# Reading an interface on a nucleotidyltransferase domain, one mutation at a time

The target is a nucleotidyltransferase domain-containing protein from a Planctomycetota bacterium. Enzymes of this broad family transfer nucleotides onto other molecules. The binder is a 91-residue minibinder built from helices.

Target sequence: MQNISSVNELLNELKERLAATYGDRLDAVVLFGSEVRGDARADSDIDLLVVLRGPMDDYGIELERSLAAVYPVALRVERRVSVKLLGRRDYEQGDSPLVREVRRTGVAA

Starting binder sequence: MKKLKKKIEEKLEAIEDLSEKAQIYIELLEGFKENKKFRRIRKKLQKSLKKMQEVKDNPKDDEDTLKELREIIFKAIDLIDLAENLYDKNQ

This is the structural model for those sequences.
């Protein structure tokens, strides 16, 4: 039984699945929050930012696509992957609390 | 053994809480049933609630049940969060 891959292995697997889902639309996959800071509890969520290129027709539909891609990993490691979804422009130009936290703590694949 | 049974009991408690939240958003989203996005999410919430209600009925104390509960919980949390976001943005 493998409970958790290393941070880099986990992030790479998540990126591989998201890349299969989005192809060229996938701009970035960023792990952030407690997992990167090293103060994550054993059962805390894994915080993941998914950044997409181009226009986003429906936020909810795209979020569900991202979640479907990460569920197999989440179930294997027995931790929820909490996905946040942004367009590239919003990530590069935004100043929301989410964007500030990701810039402060994030590790990109 | 007892550790597995305790984990299942903890997941069932979480499911009880999530069932209450799901029911709340099912009711709140009823007011927006002419909007396709709201109808779709509300229908998924109803499906999630039904699954949560079914799994509470006579659960087995085994690893397969624990995996099923975990999957139901992850999906319910994500769906409730999406419903909350959708509802809040349209107030």
């Amino acid at each position: 039984m493998q409970n958790i891959s290393s941070v880099n292995e986990l992030l790479n697997e998540l990126k591989e699945r998201l890349a299969a889902t989005y192809g060229d639309r996938l701009d970035a996959v960023v792990l952030f929050g407690s997992e990167v800071r090293g103060d994550a509890r054993a059962d805390s969520d894994i915080d993941l930012l998914v950044v997409l290129r181009g226009p986003m027709d429906d936020y909810g539909i795209e979020l569900e696509r991202s979640l479907a891609a990460v569920y197999p990993v989440a179930l294997r490691v027995e931790r929820r992957v909490s996905v946040k979804l942004l367009g590239r422009r919003d990530y590069e130009q935004g100043d929301s609390p989410l964007v500030r936290e990701v810039r402060r703590t994030g590790v990109a694949a | 053994m007892k550790k597995l049974k305790k984990k299942i009991e903890e997941k069932l408690e979480a499911i009880e809480d999530l069932s209450e939240k799901a029911q709340i958003y099912i009711e709140l989203l009823e007011g927006f049933k002419e909007n396709k996005k709201f109808r779709r999410i509300r229908k998924k919430l109803q499906k999630s609630l039904k699954k949560m209600q079914e799994v509470k009925d006579n659960p087995k104390d085994d690893e397969d049940t624990l995996k099923e509960l975990r999957e139901i919980i992850f999906k319910a949390i994500d769906l409730i969060d999406l419903a909350e976001n959708l509802y809040d943005k349209n107030q």

No laboratory affinity measurements support anything below: structures and rankings alike are computed.

## The site and the starting interface

The target's site combines two helical stretches, Tyr59 to Leu67 and Tyr71 to Leu75, with nearby loops. It mixes greasy surface (Leu63, Leu67, Ala74, Leu75), acids (Asp58, Glu64, Glu78) and the bases Arg79 and Arg80.

In the starting model, binder helix 2 faced the acids: Lys37 lay against the target's Asp58, while Arg40 and Lys44 formed salt bridges with its Glu64. Helix 3 supplied the rest. Its Phe74 covered the target's Ala74, Leu75, Glu78, Arg79 and Arg80, and its Asp78 and Asp81 paired with Arg80. Asp78 also hydrogen-bonded to the target's Tyr71.

## Helix 3 across from Glu78 and Arg80

The first candidate carried p.Ile41His and p.Ile77Asp. Binder Ile41, on helix 2, only brushed the target's Glu64; Ile77, on helix 3, rested against its Arg80. The pair ranked far worse than the starting design, which stayed the best design so far. The model could no longer place the binder with confidence, so there are no new contacts to read. Trading greasy Ile77 for a small charged residue may have contributed, but the two changes came together.

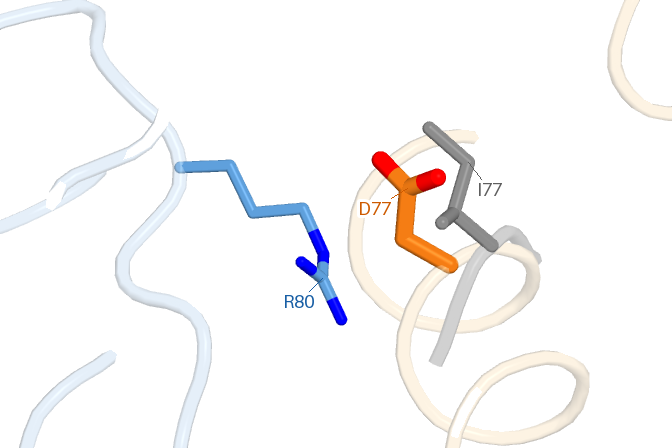
Close-up of p.Ile77Asp, with the old side chain in gray, the new one in orange and the target's Arg80 in blue. Only one of the repeated predictions is pictured each time, with dashes for its possible hydrogen bonds; only those that persist from model to model count as bonds in the text.

Next came p.Arg70Ile and p.Glu71Asp, neighbors on helix 3. Arg70 made a salt bridge with the target's Glu78, and Glu71 touched its Leu75. This candidate was strongly disfavored by the calculation and was dropped. Again the pose was lost. Ile cannot form a salt bridge and Asp is shorter than Glu, but neither change can be singled out.

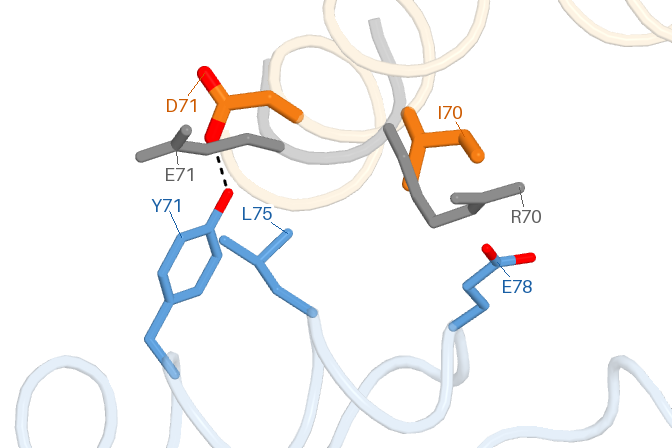
Close-up of p.Arg70Ile and p.Glu71Asp near the target's Tyr71, Leu75 and Glu78.

Another candidate paired p.Lys37Glu, on helix 2 beside the target's Asp58, with p.Phe74Leu, at the center of helix 3's contacts. The modelled interaction got much weaker, and the starting design was kept. Glu37 sat near the like-charged Asp58, though it also hydrogen-bonded to the backbone of Gly60. Leu74 kept Ala74, Leu75 and Arg80 but lost Glu78 and Arg79, probably because Leu is smaller than Phe and has no ring.

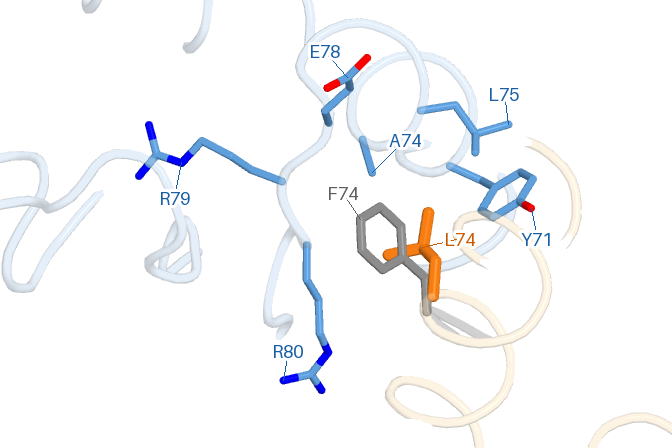
Close-up of p.Phe74Leu with the target's Ala74, Leu75, Glu78, Arg79 and Arg80.

A single mutation followed: p.Asp81Glu, on helix 3, where Asp81 held a salt bridge with the target's Arg80. It ranked better and became the best design so far. Glu81 made the same salt bridge. Both residues are acids, so the contacts do not say why the longer one was preferred.

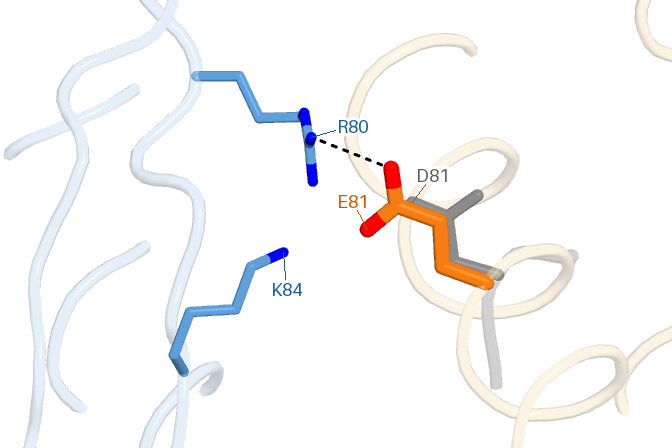
Close-up of p.Asp81Glu with the target's Arg80 and Lys84.

## The far end of helix 3, near Tyr59

On that background, p.Ile26Lys and p.Asn85Tyr were combined. Ile26, on helix 1, had no steady contact with the target; Asn85, late in helix 3, grazed its Tyr59. The candidate was favored by the calculation and replaced its parent. Lys26 still touched nothing steadily, whereas Tyr85 now lay against Tyr59. Contact between two aromatic residues is a plausible source of the gain, though Lys26 cannot be ruled out.

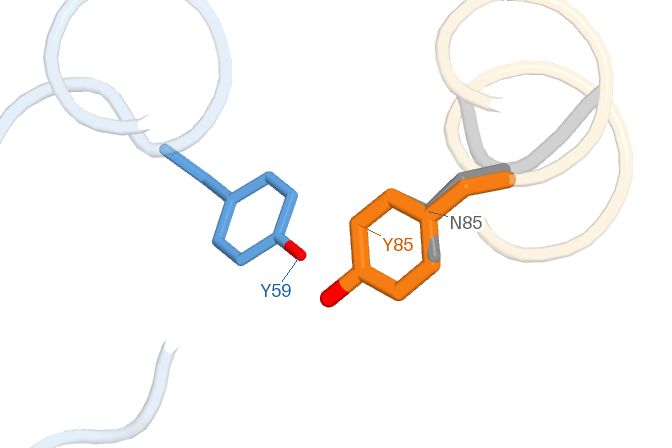
Close-up of p.Asn85Tyr with the target's Tyr59.

The next pair was p.Phe74Met and p.Leu82Asp. Phe74 still covered the patch from Ala74 to Arg80, and Leu82 nestled among the target's Tyr59, Gly60, Leu63 and Glu64. The result ranked far worse and was not carried forward. No dependable pose remained. An acid at position 82 would swap a greasy contact for a charge matching that of Glu64, a likely problem, but Met74 may share the blame.

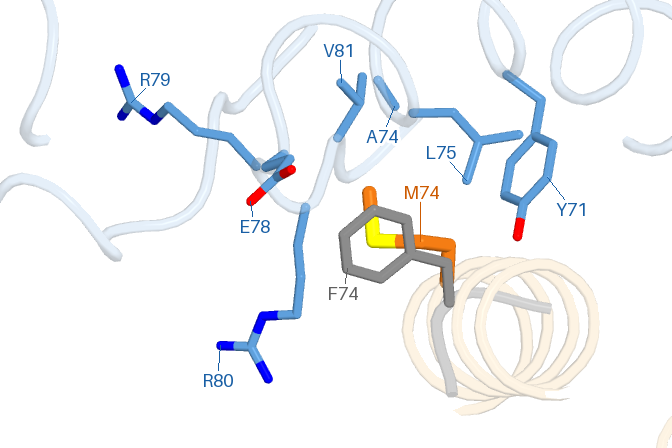
Close-up of p.Phe74Met with the target's Ala74, Leu75, Glu78, Arg79 and Arg80.

In p.Lys33Glu and p.Lys37Glu, two bases became acids. Lys33, in a loop, had no steady target contact; Lys37 rested against Asp58. The ranking hardly moved, and the best design so far stayed in place. Glu33 remained without a contact. Glu37 faced the like charge of Asp58 but hydrogen-bonded to the backbone of the target's Gly60, which may have offset the repulsion.

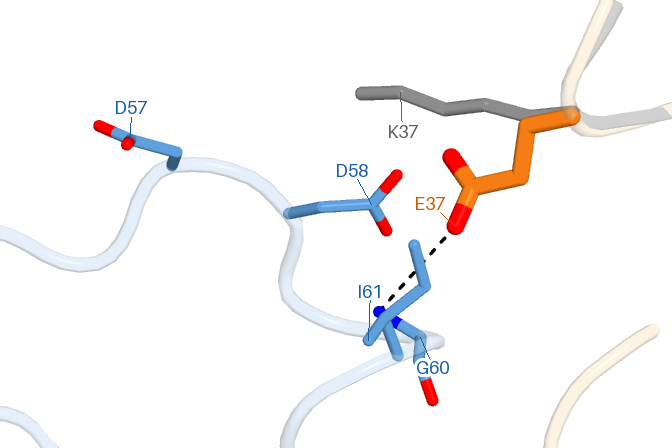
Close-up of p.Lys37Glu with the target's Asp57, Asp58, Gly60 and Ile61.

Then p.Leu82Ala was made alone, trimming the side chain that sat among Tyr59, Gly60, Leu63 and Glu64. The modelled interaction became much weaker, so Leu82 was retained. Ala82 made only slight contact with Leu63. Because nothing else was mutated, the loss belongs to this position, and the missing greasy bulk is the likely reason.

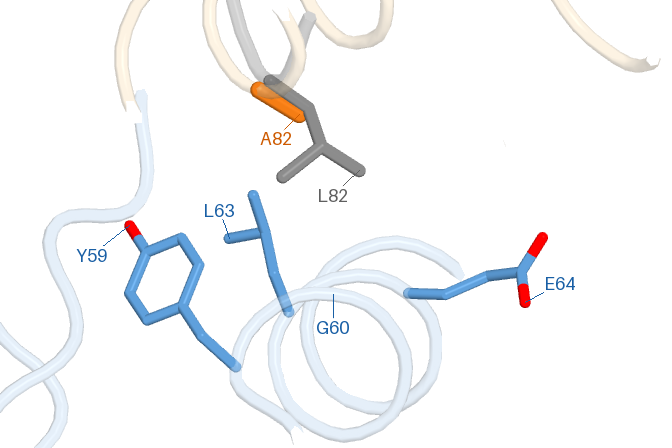
Close-up of p.Leu82Ala with the target's Tyr59, Gly60, Leu63 and Glu64.

## Ile77, Arg70 and the helix 1 side

Another single mutation, p.Ile77Glu, put an acid where Ile77 lay against the target's Arg80. It ranked far worse and was set aside. Glu77 still touched Arg80, and binder Glu81 gained a salt bridge with the target's Lys84, while Leu82 lost its contact with Glu64. An acid beside an arginine sounds agreeable, so these contacts don't fully explain the size of the drop.

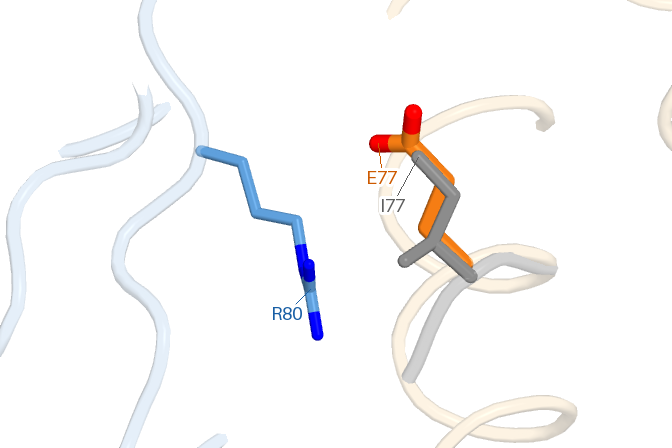
Close-up of p.Ile77Glu with the target's Arg80.

With p.Arg70Ile and p.Ile77Met, the salt bridge from Arg70 to Glu78 was at stake, along with Ile77's contact with Arg80. The calculation saw little difference, and the existing best was kept. Ile70 still touched Glu78 without the salt bridge, Met77 still touched Arg80, and Glu81 again reached Lys84. That extra salt bridge may have made up for the lost one.

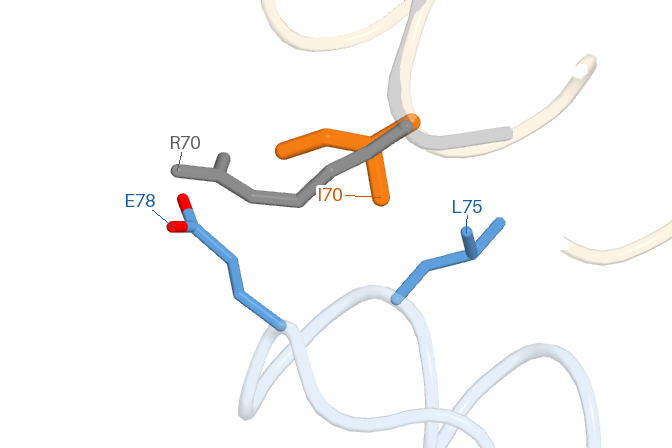
Close-up of p.Arg70Ile with the target's Leu75 and Glu78.

The following candidate joined p.Arg40Tyr, on helix 2, to p.Lys75Glu, on helix 3. Arg40 formed a salt bridge with the target's Glu64, and Lys75 lay against its Tyr71. Together they were heavily disfavored by the calculation and went no further. Tyr40 kept a hydrogen bond to Glu64, but Glu75 lost its steady contact and Leu82 moved off Glu64. Tyr's lack of positive charge probably mattered, though the two effects can't be separated.

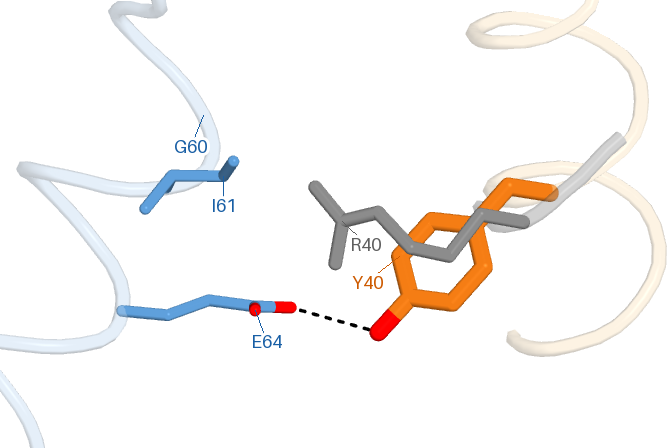
Close-up of p.Arg40Tyr with the target's Gly60, Ile61 and Glu64.

Helix 1 entered with p.Lys7Arg, at a position without a steady contact, joined by p.Arg70Met, which removed the base paired with Glu78. This candidate ranked better and became the best design so far. Arg7 now formed a salt bridge with Glu78, while Met70 kept touching the same residue. Arg7 may have taken over the charge pairing that Arg70 gave up, but the gain belongs to the pair.

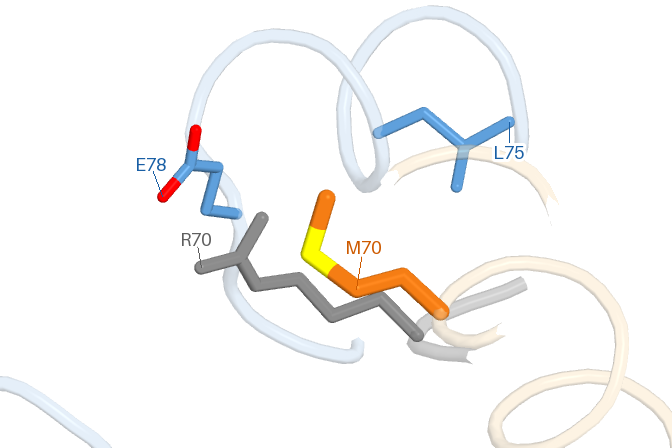
Close-up of p.Arg70Met with the target's Leu75 and Glu78.

## Helix 2 facing Glu64

Two bases became greasy in p.Arg40Val and p.Lys75Val: Arg40, the partner of Glu64, and Lys75, beside Tyr71. The pair ranked worse, leaving the best design so far unchanged. Val75 still touched Tyr71, but Val40 had no steady contact, and Lys37 drew away from Asp58. Val cannot pair with an acid, a likely part of the cost.

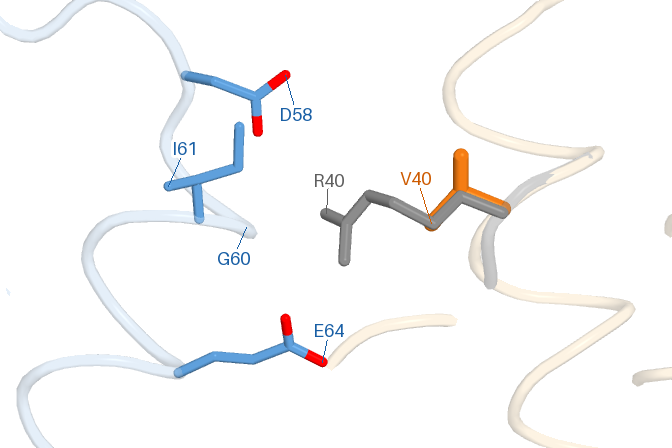
Close-up of p.Arg40Val with the target's Asp58, Gly60, Ile61 and Glu64.

Arg40 changed again in p.Arg40Ser, this time with p.Ile77Leu against Arg80. The modelled interaction got weaker, and the candidate was not adopted. Leu77 kept its contact with Arg80. Ser40, short and uncharged, reached nothing steadily, and Lys44 no longer lay against Glu64. The lost charge at position 40 is the likelier cause, without being proven.

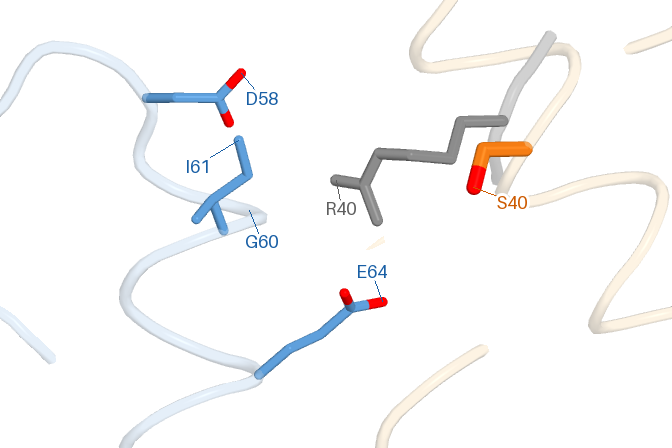
Close-up of p.Arg40Ser with the target's Asp58, Gly60, Ile61 and Glu64.

## Phe74 and its neighbors

By now Phe74 touched the target's Ala74, Leu75, Arg79 and Arg80. One candidate changed it with p.Phe74His, alongside p.Ile77Met beside Arg80. It ranked worse and was left behind. His74 lost only Arg79, and Met77 still met Arg80. His is aromatic but more polar than Phe, which may suit this greasy patch less well.

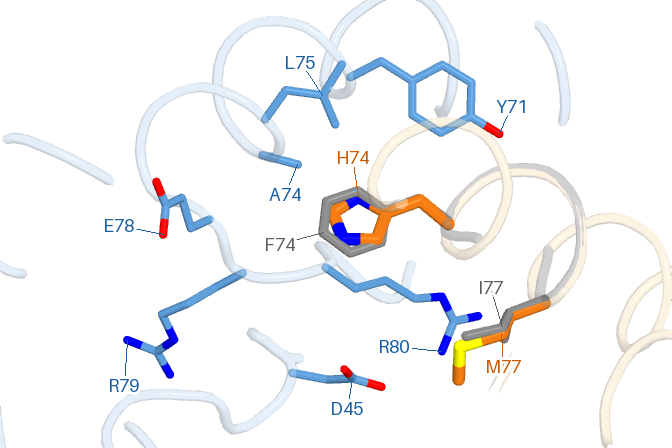
Close-up of p.Phe74His and p.Ile77Met with the target's Ala74, Leu75, Arg79 and Arg80.

At the end of helix 3, p.Leu82Lys replaced the residue among Tyr59, Gly60, Leu63 and Glu64, and p.Tyr85Trp replaced the one against Tyr59. This pair fell far down the ranking and was discarded. The model offered no trustworthy placement. Lys82 could in principle pair with Glu64, but it gives up Leu's greasy character; Trp85 remains untested by itself.

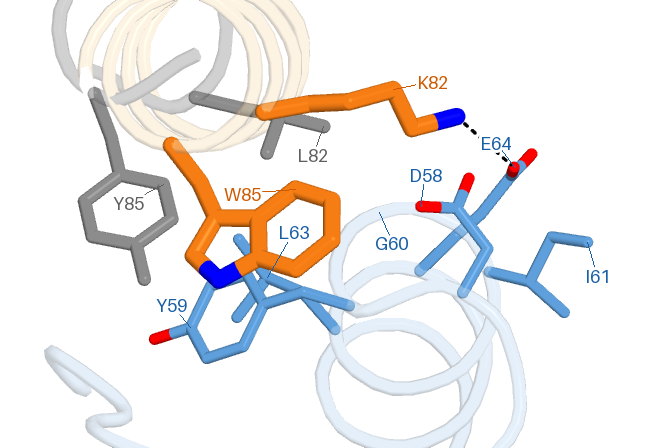
Close-up of p.Leu82Lys and p.Tyr85Trp with the target's Tyr59, Gly60, Leu63 and Glu64.

Finally, p.Arg7Tyr removed the helix 1 partner of Glu78, and p.Phe74Trp enlarged the central aromatic residue. The calculation strongly disfavored the combination, so its parent remained in place. Tyr7 had no steady contact. Trp74 kept all of Phe74's contacts and added Glu78, so losing Arg7's charge may have mattered more than any lost contact at position 74.

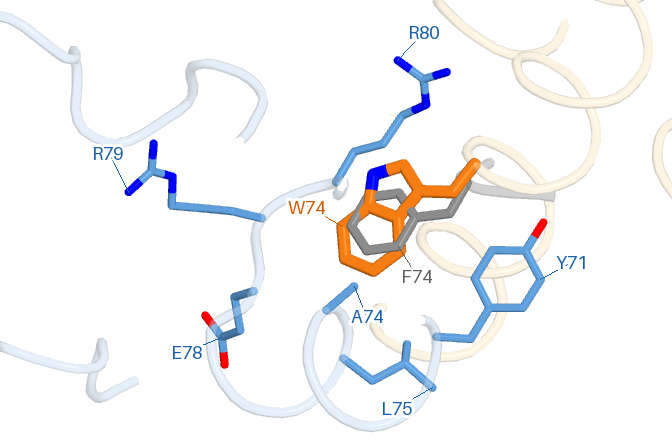
Close-up of p.Phe74Trp with the target's Ala74, Leu75, Glu78, Arg79 and Arg80.

The best design overall is therefore the one that introduced p.Lys7Arg and p.Arg70Met, on top of p.Ile26Lys, p.Asp81Glu and p.Asn85Tyr. It ranked far better than the starting design.

Final binder sequence: MKKLKKRIEEKLEAIEDLSEKAQIYKELLEGFKENKKFRRIRKKLQKSLKKMQEVKDNPKDDEDTLKELMEIIFKAIDLIELAEYLYDKNQ

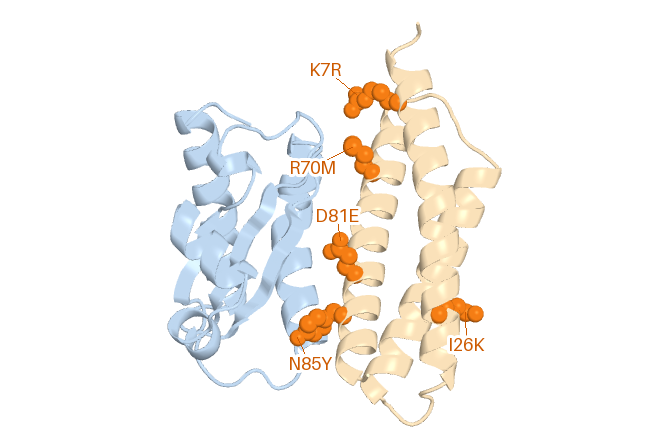
The whole final complex, with the target in pale blue, the binder in pale orange and the side chains that differ from the start as orange spheres.

## What this target wants from a binder

The predictions favor a greasy helix 3 framed by well-placed charges. The clearest demand is at binder position 82: Leu suits the surface around Tyr59 and Leu63, and Ala alone was costly. Asp and Lys also fared badly there, though in pairs. Position 77, against Arg80, favors a greasy residue. Glu alone was costly, while Met was tolerated in one pair.

Position 74 appears to want Phe. Leu, Met, His and Trp all ranked lower, but always with a second mutation. Tyr at 85 is a promising match for Tyr59, with the same caution.

Among the charges, Glu at 81 was preferred to Asp opposite Arg80. Arg at 40 seems valuable against Glu64, since Tyr, Val and Ser all came in weaker candidates, again never alone. Glu78 looks well served by Arg at 7 with Met at 70. Position 37 appears more forgiving: Lys and Glu ranked alike when Lys33 was changed too. Lys44 and Asp78 also hold charged contacts, but neither was varied.

What to avoid, on these predictions, is shrinking or charging position 82, placing an acid at 77, or giving up the positive charge facing Glu64.